The target was a SnoaL-like domain-containing protein from Actinomycetes.

Target sequence: MTDNIRDRVDLFLRVLEKYDFAAAQEMCTKKAVVWQNDGKKEQAIGERLDQFRSFVTTVDSIRYEVLRRFDAPDEVMQQHVLHLNMTDGSSNALNALLHFRFEDGLIDRIEEYVYPMPASGEAA

Starting minibinder sequence: MSDEEELLEFLRSFFKKNPEFPPKVSEEFLKEAARQNKKLARIFARVAGKPSFSELSDEDKKILAKIFYFSFYSLRQ

In silico complex, binder last:
């Protein structure tokens, strides 16, 4: 049972890459919430997925590049880069550290910690 | 010392070495950032199988500092 948690996180990312937000929501508990380090309160997973659905209307494709992943019973901590190919032809990348908490094999809470590349490393 | 005090000292040292992050820092802001980072640091250590924040690698601690900086920048906007 606990061996499936890594596979469930992988599937969740793959589902999001296909913009299948209904399938993504089915992988979560009905009470699941997402919190982000943006100063706002946590949101129900459905509200967050609706925001993501709206966001990707300007994005041709997304791809998760997982850098590191740590597993514990019913928890996954993941460091990744989200690559975005925008409809205007530009590309963007977002760094994040994600904490997934599971309940009975379903995602019950996601905490997203977004961070930039160092400012000095961005401009030459 | 406590994990919170240790984390706060790490943040002070990091921002002393990197004065452009953040450009102006109040004590209130450092305390809030330490509080947010303390929660993440505890979760990160627990899931990585480490007994405390101090046993996270320097690379991991730098990620926490970057997250603190982004949270600080976001709150000031």
């Amino acid at each position: 049972m606990t061996d499936n948690i890594r596979d469930r996180v992988d599937l969740f990312l793959r589902v999001l890459e296909k913009y299948d937000f209904a399938a993504a929501q089915e992988m979560c508990t009905k009470k699941a919430v997402v919190w982000q380090n943006d100063g706002k309160k946590e949101q129900a997973i459905g509200e967050r997925l609706d925001q993501f659905r709206s966001f990707v209307t300007t994005v041709d494709s997304i791809r998760y590049e997982v850098l590191r992943r740590f597993d514990a019973p019913d928890e996954v901590m993941q460091q990744h880069v989200l690559h975005l190919n925008m409809t205007d032809g530009s590309s963007n990348a977002l760094n994040a550290l994600l904490h997934f908490r599971f309940e009975d094999g379903l995602i019950d809470r996601i905490e997203e910690y977004v961070y930039p590349m160092p400012a000095s490393g961005e401009a030459a | 010392m406590s994990d919170e005090e240790e984390l706060l000292e790490f943040l002070r040292s990091f921002f002393k070495k990197n004065p452009e992050f953040p450009p102006k820092v109040s004590e209130e802001f450092l305390k809030e950032a330490a509080r947010q980072n303390k929660k993440l640091a505890r979760i990160f250590a627990r899931v990585a199988g480490k007994p405390s924040f101090s046993e996270l690698s320097d690379e991991d601690k730098k990620i926490l500092a970057k997250i603190f900086y982004f949270s600080f920048y976001s709150l000031r906007q």

Every structure, gain, loss and neutral effect described here was computed rather than measured.

The first design carried Leu40Trp, and the predicted verdict was detrimental. In the starting binder, Leu40 sat on helix 2 and packed against Leu97 and Tyr113 on the target's strands. With tryptophan there, the binder could not be placed reliably on the target, so there were no new contacts to inspect. The indole ring was probably too large for a space that suited leucine. The starting binder remained the parent, the sequence on which the next design was built.

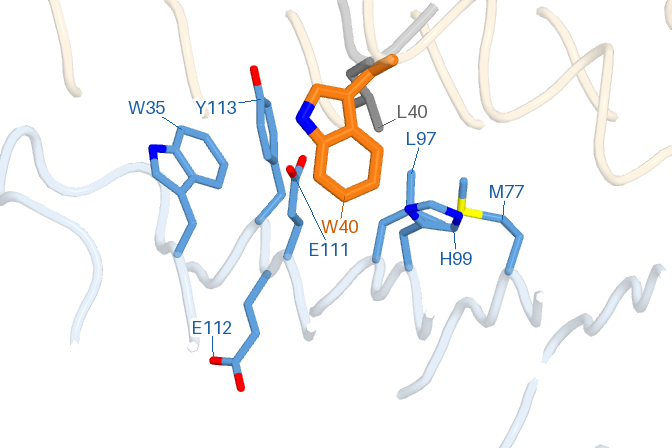
Leu40Trp, with the old side chain in gray, the new one in orange and target residues including Leu97 and Tyr113 in blue. Only one of the repeated predictions is pictured each time, with dashes for its possible hydrogen bonds; only those that persist from model to model count as bonds in the text.

For Ile43Thr, the computed effect on binding was favorable. Ile43, also on helix 2, had rested against target Met77 and His99, and threonine kept only the His99 contact. Nearby, binder Lys39 no longer sat close to the like charge of target Arg109. A smaller, more polar side chain may have suited the histidine, or the gain may have come from reduced repulsion. This design became the parent.

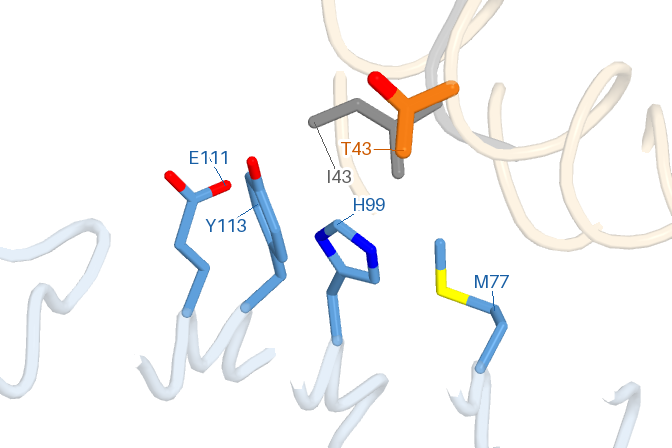
Ile43Thr, shown with target Met77, His99, Glu111 and Tyr113.

The Asn18Met + Ile63Lys design was predicted to bind the target less well than the parent. Binder Asn18 lay in a loop without a persistent target contact, whereas Ile63 on helix 3 packed against target Gln79 and Tyr115. The new sequence gave no dependable docked arrangement. Placing a positive charge at a packing position near target Arg68 was a plausible cause, but neither replacement was tested alone. Both were dropped.

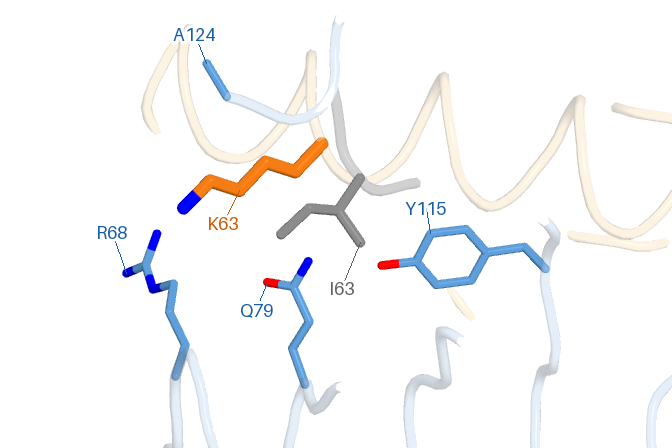
Ile63Lys, shown with target Arg68, Gln79 and Tyr115.

The Phe44Tyr design was expected to bind more tightly than the parent. Phe44 on helix 2 had touched target Phe70 and Leu97 in the parent, and tyrosine retained both while also reaching Met77. Elsewhere, binder Asp60 came to rest against target Phe70, and binder Lys66 formed a hydrogen bond to the backbone of target Ala124. No hydrogen bond to the target appeared for the new hydroxyl, so the benefit may have come from better seating of the ring on this hydrophobic patch. Tyr44 was carried forward.

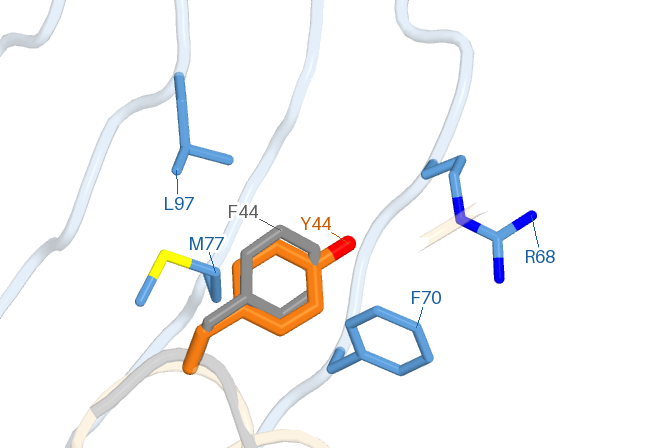
Phe44Tyr, shown with target Phe70, Met77 and Leu97.

Arg46Lys left the modelled stability of the complex about unchanged. Arg46 on helix 2 had formed a salt bridge with target Glu75, and lysine preserved it, suggesting that either positive side chain could serve. The hydrogen bond from binder Lys66 to target Ala124 disappeared at little apparent cost. The parent kept its arginine.

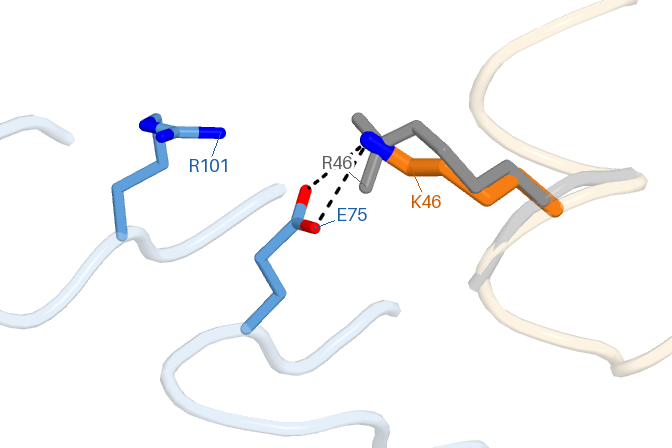
Arg46Lys, shown with target Glu75 and Arg101.

On Ile63Ala, the prediction came out worse than for the parent. Isoleucine had packed against target Gln79, which the short alanine only grazed. Binder Phe70 picked up a contact with target Pro118, while binder Lys66 lost its hydrogen bond to target Ala124. In this arrangement of the complex, shortening the side chain probably removed useful packing beneath helix 3. The design was set aside.

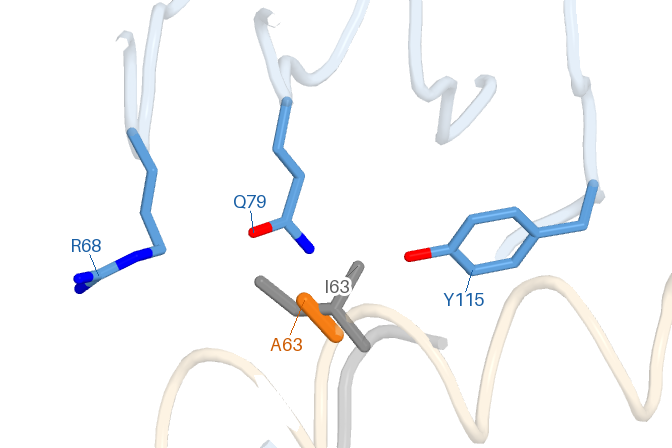
Ile63Ala, shown with target Arg68, Gln79 and Tyr115.

Ala48Phe was evaluated next, and the computed verdict was strongly detrimental. The methyl group of Ala48 on helix 2 had lain directly against target Phe70. With phenylalanine in its place, the binder's position became uncertain. Aromatic rings often pack well together, but they need room, and the close approach of the helix here probably left none. Ala48 stayed.

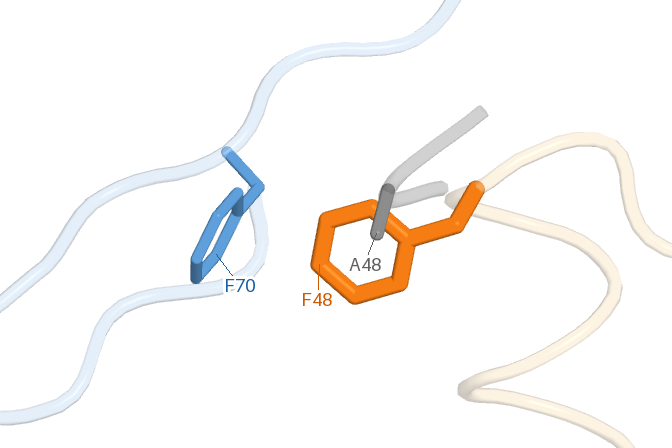
Ala48Phe, shown with target Phe70.

The predicted effect of Glu55Ala on binding was neutral. This binder loop position made no lasting target contact as either glutamate or alanine, consistent with its charge mattering little to the interface. Binder Phe70 gained a contact with target Val114 without evident benefit, and the parent was retained.

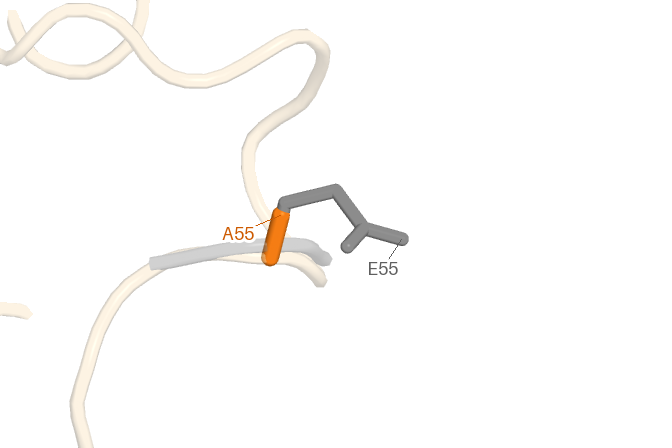
Glu55Ala, with no target residue near enough to be drawn.

With Phe21Tyr + Lys66Glu, the binder was predicted to hold the target better. Binder loop residue 21 had no stable target contact in the parent or in the new design. On helix 3, Lys66 had packed against target Tyr115 and Ala124 and hydrogen-bonded to the Ala124 backbone, whereas glutamate kept only the Tyr115 contact. The contacts therefore did not explain the improvement, and neither replacement could be credited separately. Both passed into the new parent.

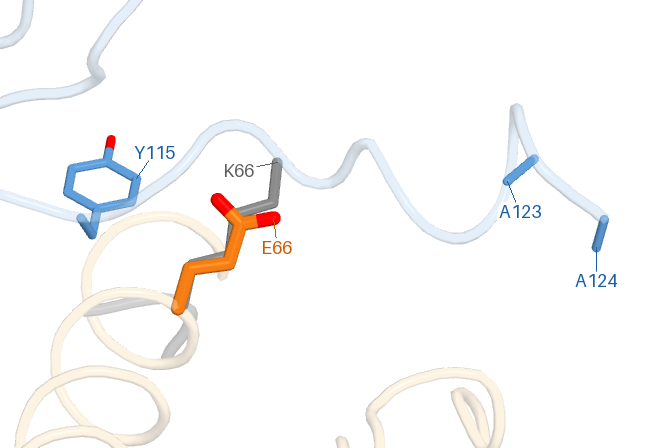
Lys66Glu, shown with target Tyr115, Ala123 and Ala124.

The Glu20Gln + Leu64Ala design was expected to bind far less tightly than the parent. Binder loop residue 20 did not engage the target consistently in either form. Leu64 on helix 3 had just brushed target Leu97, and alanine lost even that, although binder Asp60 gained packing against target Arg68. These small interface changes hardly accounted for so large a decline. Leu64 may have supported the binder's own helical core, but its role was not separated from that of Glu20. Neither replacement was kept.

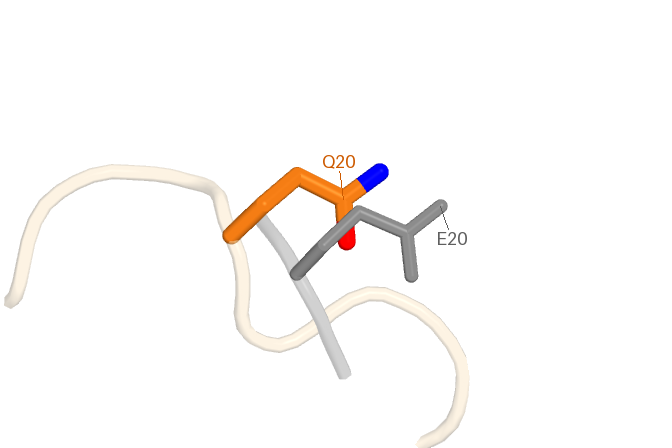
Glu20Gln, with no target residue within drawing range.

Lys50Ala + Ile63Ala + Ile67Phe + Tyr73Leu greatly stabilized the modelled complex. Ile67 on helix 3 had packed against target Leu97, Tyr113 and Tyr115. Phenylalanine kept these partners and extended to Asn95 and Ala96, as a broad, flat ring can when it lies across neighboring strands. Binder residue 63, now alanine, touched target Arg68 instead of Gln79. Binder positions 50, in a loop, and 73, on helix 3, had no regular target contact before or after.

The binder also shifted on the target. Its Phe29 now packed against target Tyr115, and its Gln36 hydrogen-bonded to that tyrosine and touched target Met117. In exchange, binder Tyr44, Glu59 and Glu66 gave up packing against target Leu97, Arg68 and Tyr115, respectively. Ile63Ala had been unfavorable alone, so either the new arrangement accommodated it or the other changes outweighed its cost. This design by itself could not apportion the gain, and all four replacements entered the parent.

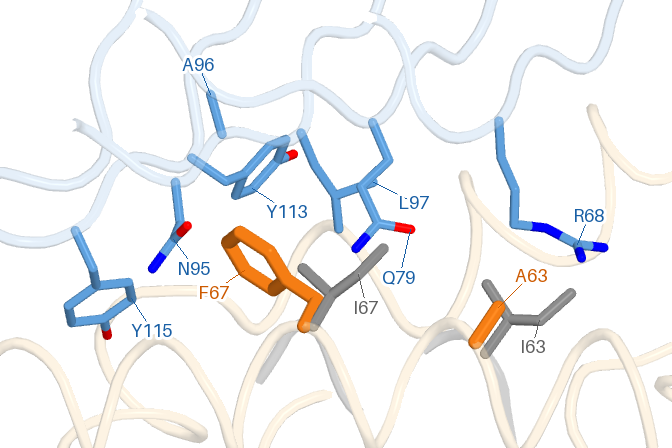
Ile67Phe and Ile63Ala, with the old binder overlaid on the new pose, shown with target Arg68, Gln79, Asn95, Ala96, Leu97, Tyr113 and Tyr115.

For Phe72Tyr, the computed call was far worse. Neither side chain at this helix 3 position made a sustained target contact, yet binder Gln36 lost its hold on target Tyr115 and Met117, and binder Asn37 stopped packing against target Tyr113. Binder Glu59 regained packing against target Arg68. The added hydroxyl may have been poorly tolerated within the binder, disturbing the interface indirectly. Phe72 was retained.

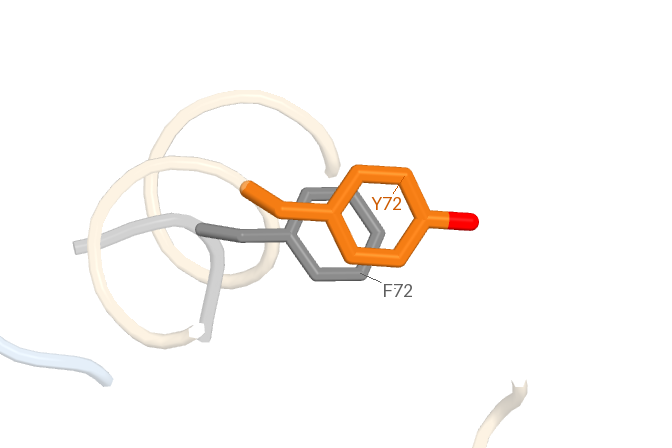
Phe72Tyr, with no target residue close enough to appear.

The predicted verdict on Ser71Asn + Ser74Trp was strongly detrimental. Both serines lay on helix 3, with Ser71 against target Tyr115 and Ser74 against target Pro116. The larger replacements kept those contacts, tryptophan added target Met117, and binder Tyr44 returned to target Leu97. However, binder Phe29 and Gln36 lost their interactions with target Tyr115, and Gln36 also left Met117. Extra bulk on helix 3 may have eased helix 2 away from this region. The parent was unchanged.

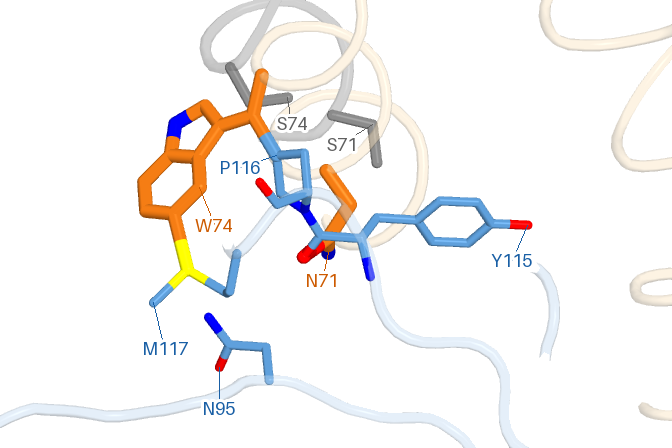
Ser74Trp and Ser71Asn, with the old binder overlaid on the new pose, shown with target Asn95, Tyr115, Pro116 and Met117.

Arg42Lys + Ser74Trp had a highly unfavorable effect on predicted binding. Binder position 42 on helix 2 had no consistent target partner with either side chain. This time Trp74 lay against target Ala93 and Leu94, abandoning the serine's contact with Pro116. Binder Gln36 and Asn37 both lost hydrogen bonds to target Tyr115, and binder Val47 left target Val76, while Tyr44 again reached target Leu97. Tryptophan was the likelier culprit, being the more drastic change and common to two poor designs, but it was never tested alone. Both replacements were discarded.

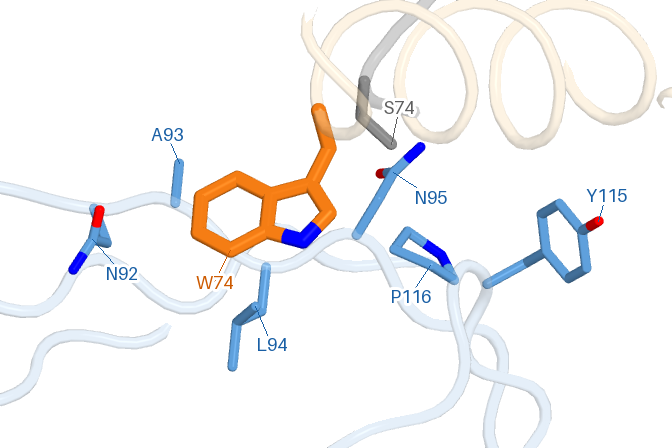
Ser74Trp, shown with target Ala93, Leu94, Tyr115 and Pro116.

The Phe67Ile design was predicted to bind the target far more weakly than the parent. The restored isoleucine still touched target Leu97, Tyr113 and Tyr115 but no longer reached Asn95 or Ala96. The binder shifted, losing the contacts of Phe29 and Gln36 with target Tyr115 and of Gln36 with Met117. New packing of binder Tyr44 against target Leu97, and of binder Phe70 against target Pro116 and Pro118, did not compensate. This reversion isolated position 67 and indicated that its ring was important to the earlier large gain, probably by supporting the shifted arrangement. Phe67 stayed.

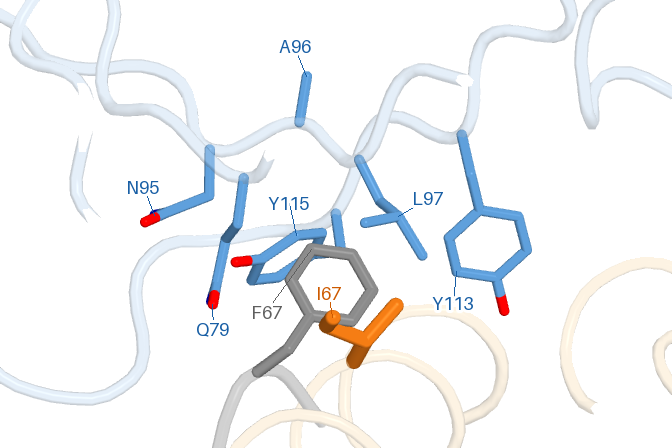
Phe67Ile, shown with target Asn95, Ala96, Leu97, Tyr113 and Tyr115.

The Ser71Asn design was expected to bind much less tightly than the parent. Asparagine kept the serine's packing against target Tyr115 and added a hydrogen bond to it. Binder Tyr44 also regained target Leu97, and the backbone of binder Ala63 hydrogen-bonded to target Gln79. Against this, binder Gln36 and Asn37 lost their hydrogen bonds to Tyr115, and Gln36 lost its contact with target Met117. The new amide seemed to displace the tyrosine's existing partners, so a locally attractive bond came at a greater cost elsewhere. Ser71 was kept.

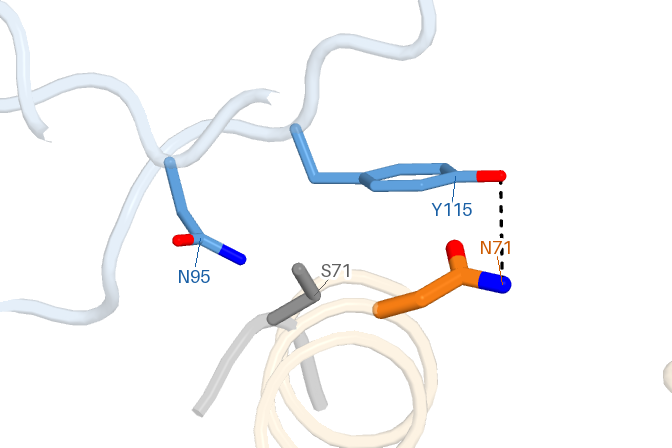
Ser71Asn, shown with target Asn95 and Tyr115.

The best design overall was the one that introduced Lys50Ala + Ile63Ala + Ile67Phe + Tyr73Leu, having inherited Ile43Thr, Phe44Tyr and Phe21Tyr + Lys66Glu. It was predicted to bind far better than the starting binder, and its interface was modelled with confidence.

Final sequence: MSDEEELLEFLRSFFKKNPEYPPKVSEEFLKEAARQNKKLARTYARVAGAPSFSELSDEDKKALAEFFYFSFLSLRQ

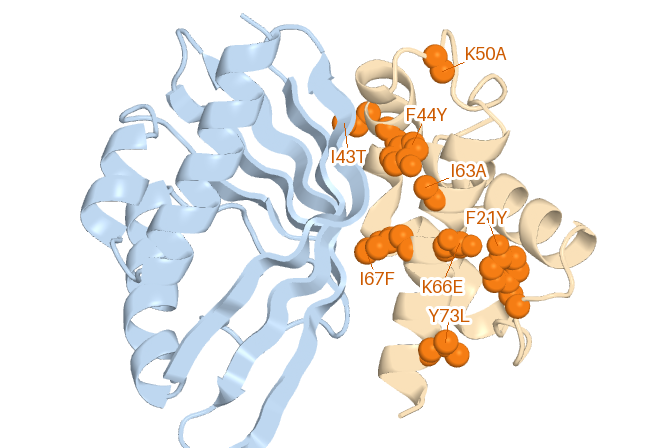
The whole final complex, with the target in pale blue, the binder in pale orange and side chains that differ from the start as orange spheres.

The predictions favored a binder that laid helices 2 and 3 across the target's strands. The clearest preference was for phenylalanine over isoleucine at binder position 67, spanning target Asn95, Ala96, Leu97, Tyr113 and Tyr115. Target Tyr115 was a focal point, with packing from binder Phe29, Ser71 and Leu75 and hydrogen bonds from binder Gln36 and Asn37. Every design that lost the Gln36 bond fared far worse, although Gln36 itself was never replaced.

Along helix 2, the predictions favored leucine at 40 against target Leu97 and Tyr113, threonine at 43 against Met77 and His99, tyrosine at 44 against Phe70 and Met77, and a small alanine at 48 against Phe70. Binder Val47 covered the adjoining surface. Salt bridges joined binder Lys39 to target Glu111, either arginine or lysine at binder position 46 to target Glu75, and binder Glu59 and Asp60 to target Arg68. The preference at binder position 63 depended on context, with alanine carried forward only alongside Phe67 and its companion replacements.

The predictions argued against bulky aromatics at binder positions 40 and 48, asparagine at 71, and tyrosine in place of Phe72, even though that residue lay outside the interface. Lysine at 63, alanine at 64 and tryptophan at 74 also looked best avoided, with less certainty because each was tried only in combination.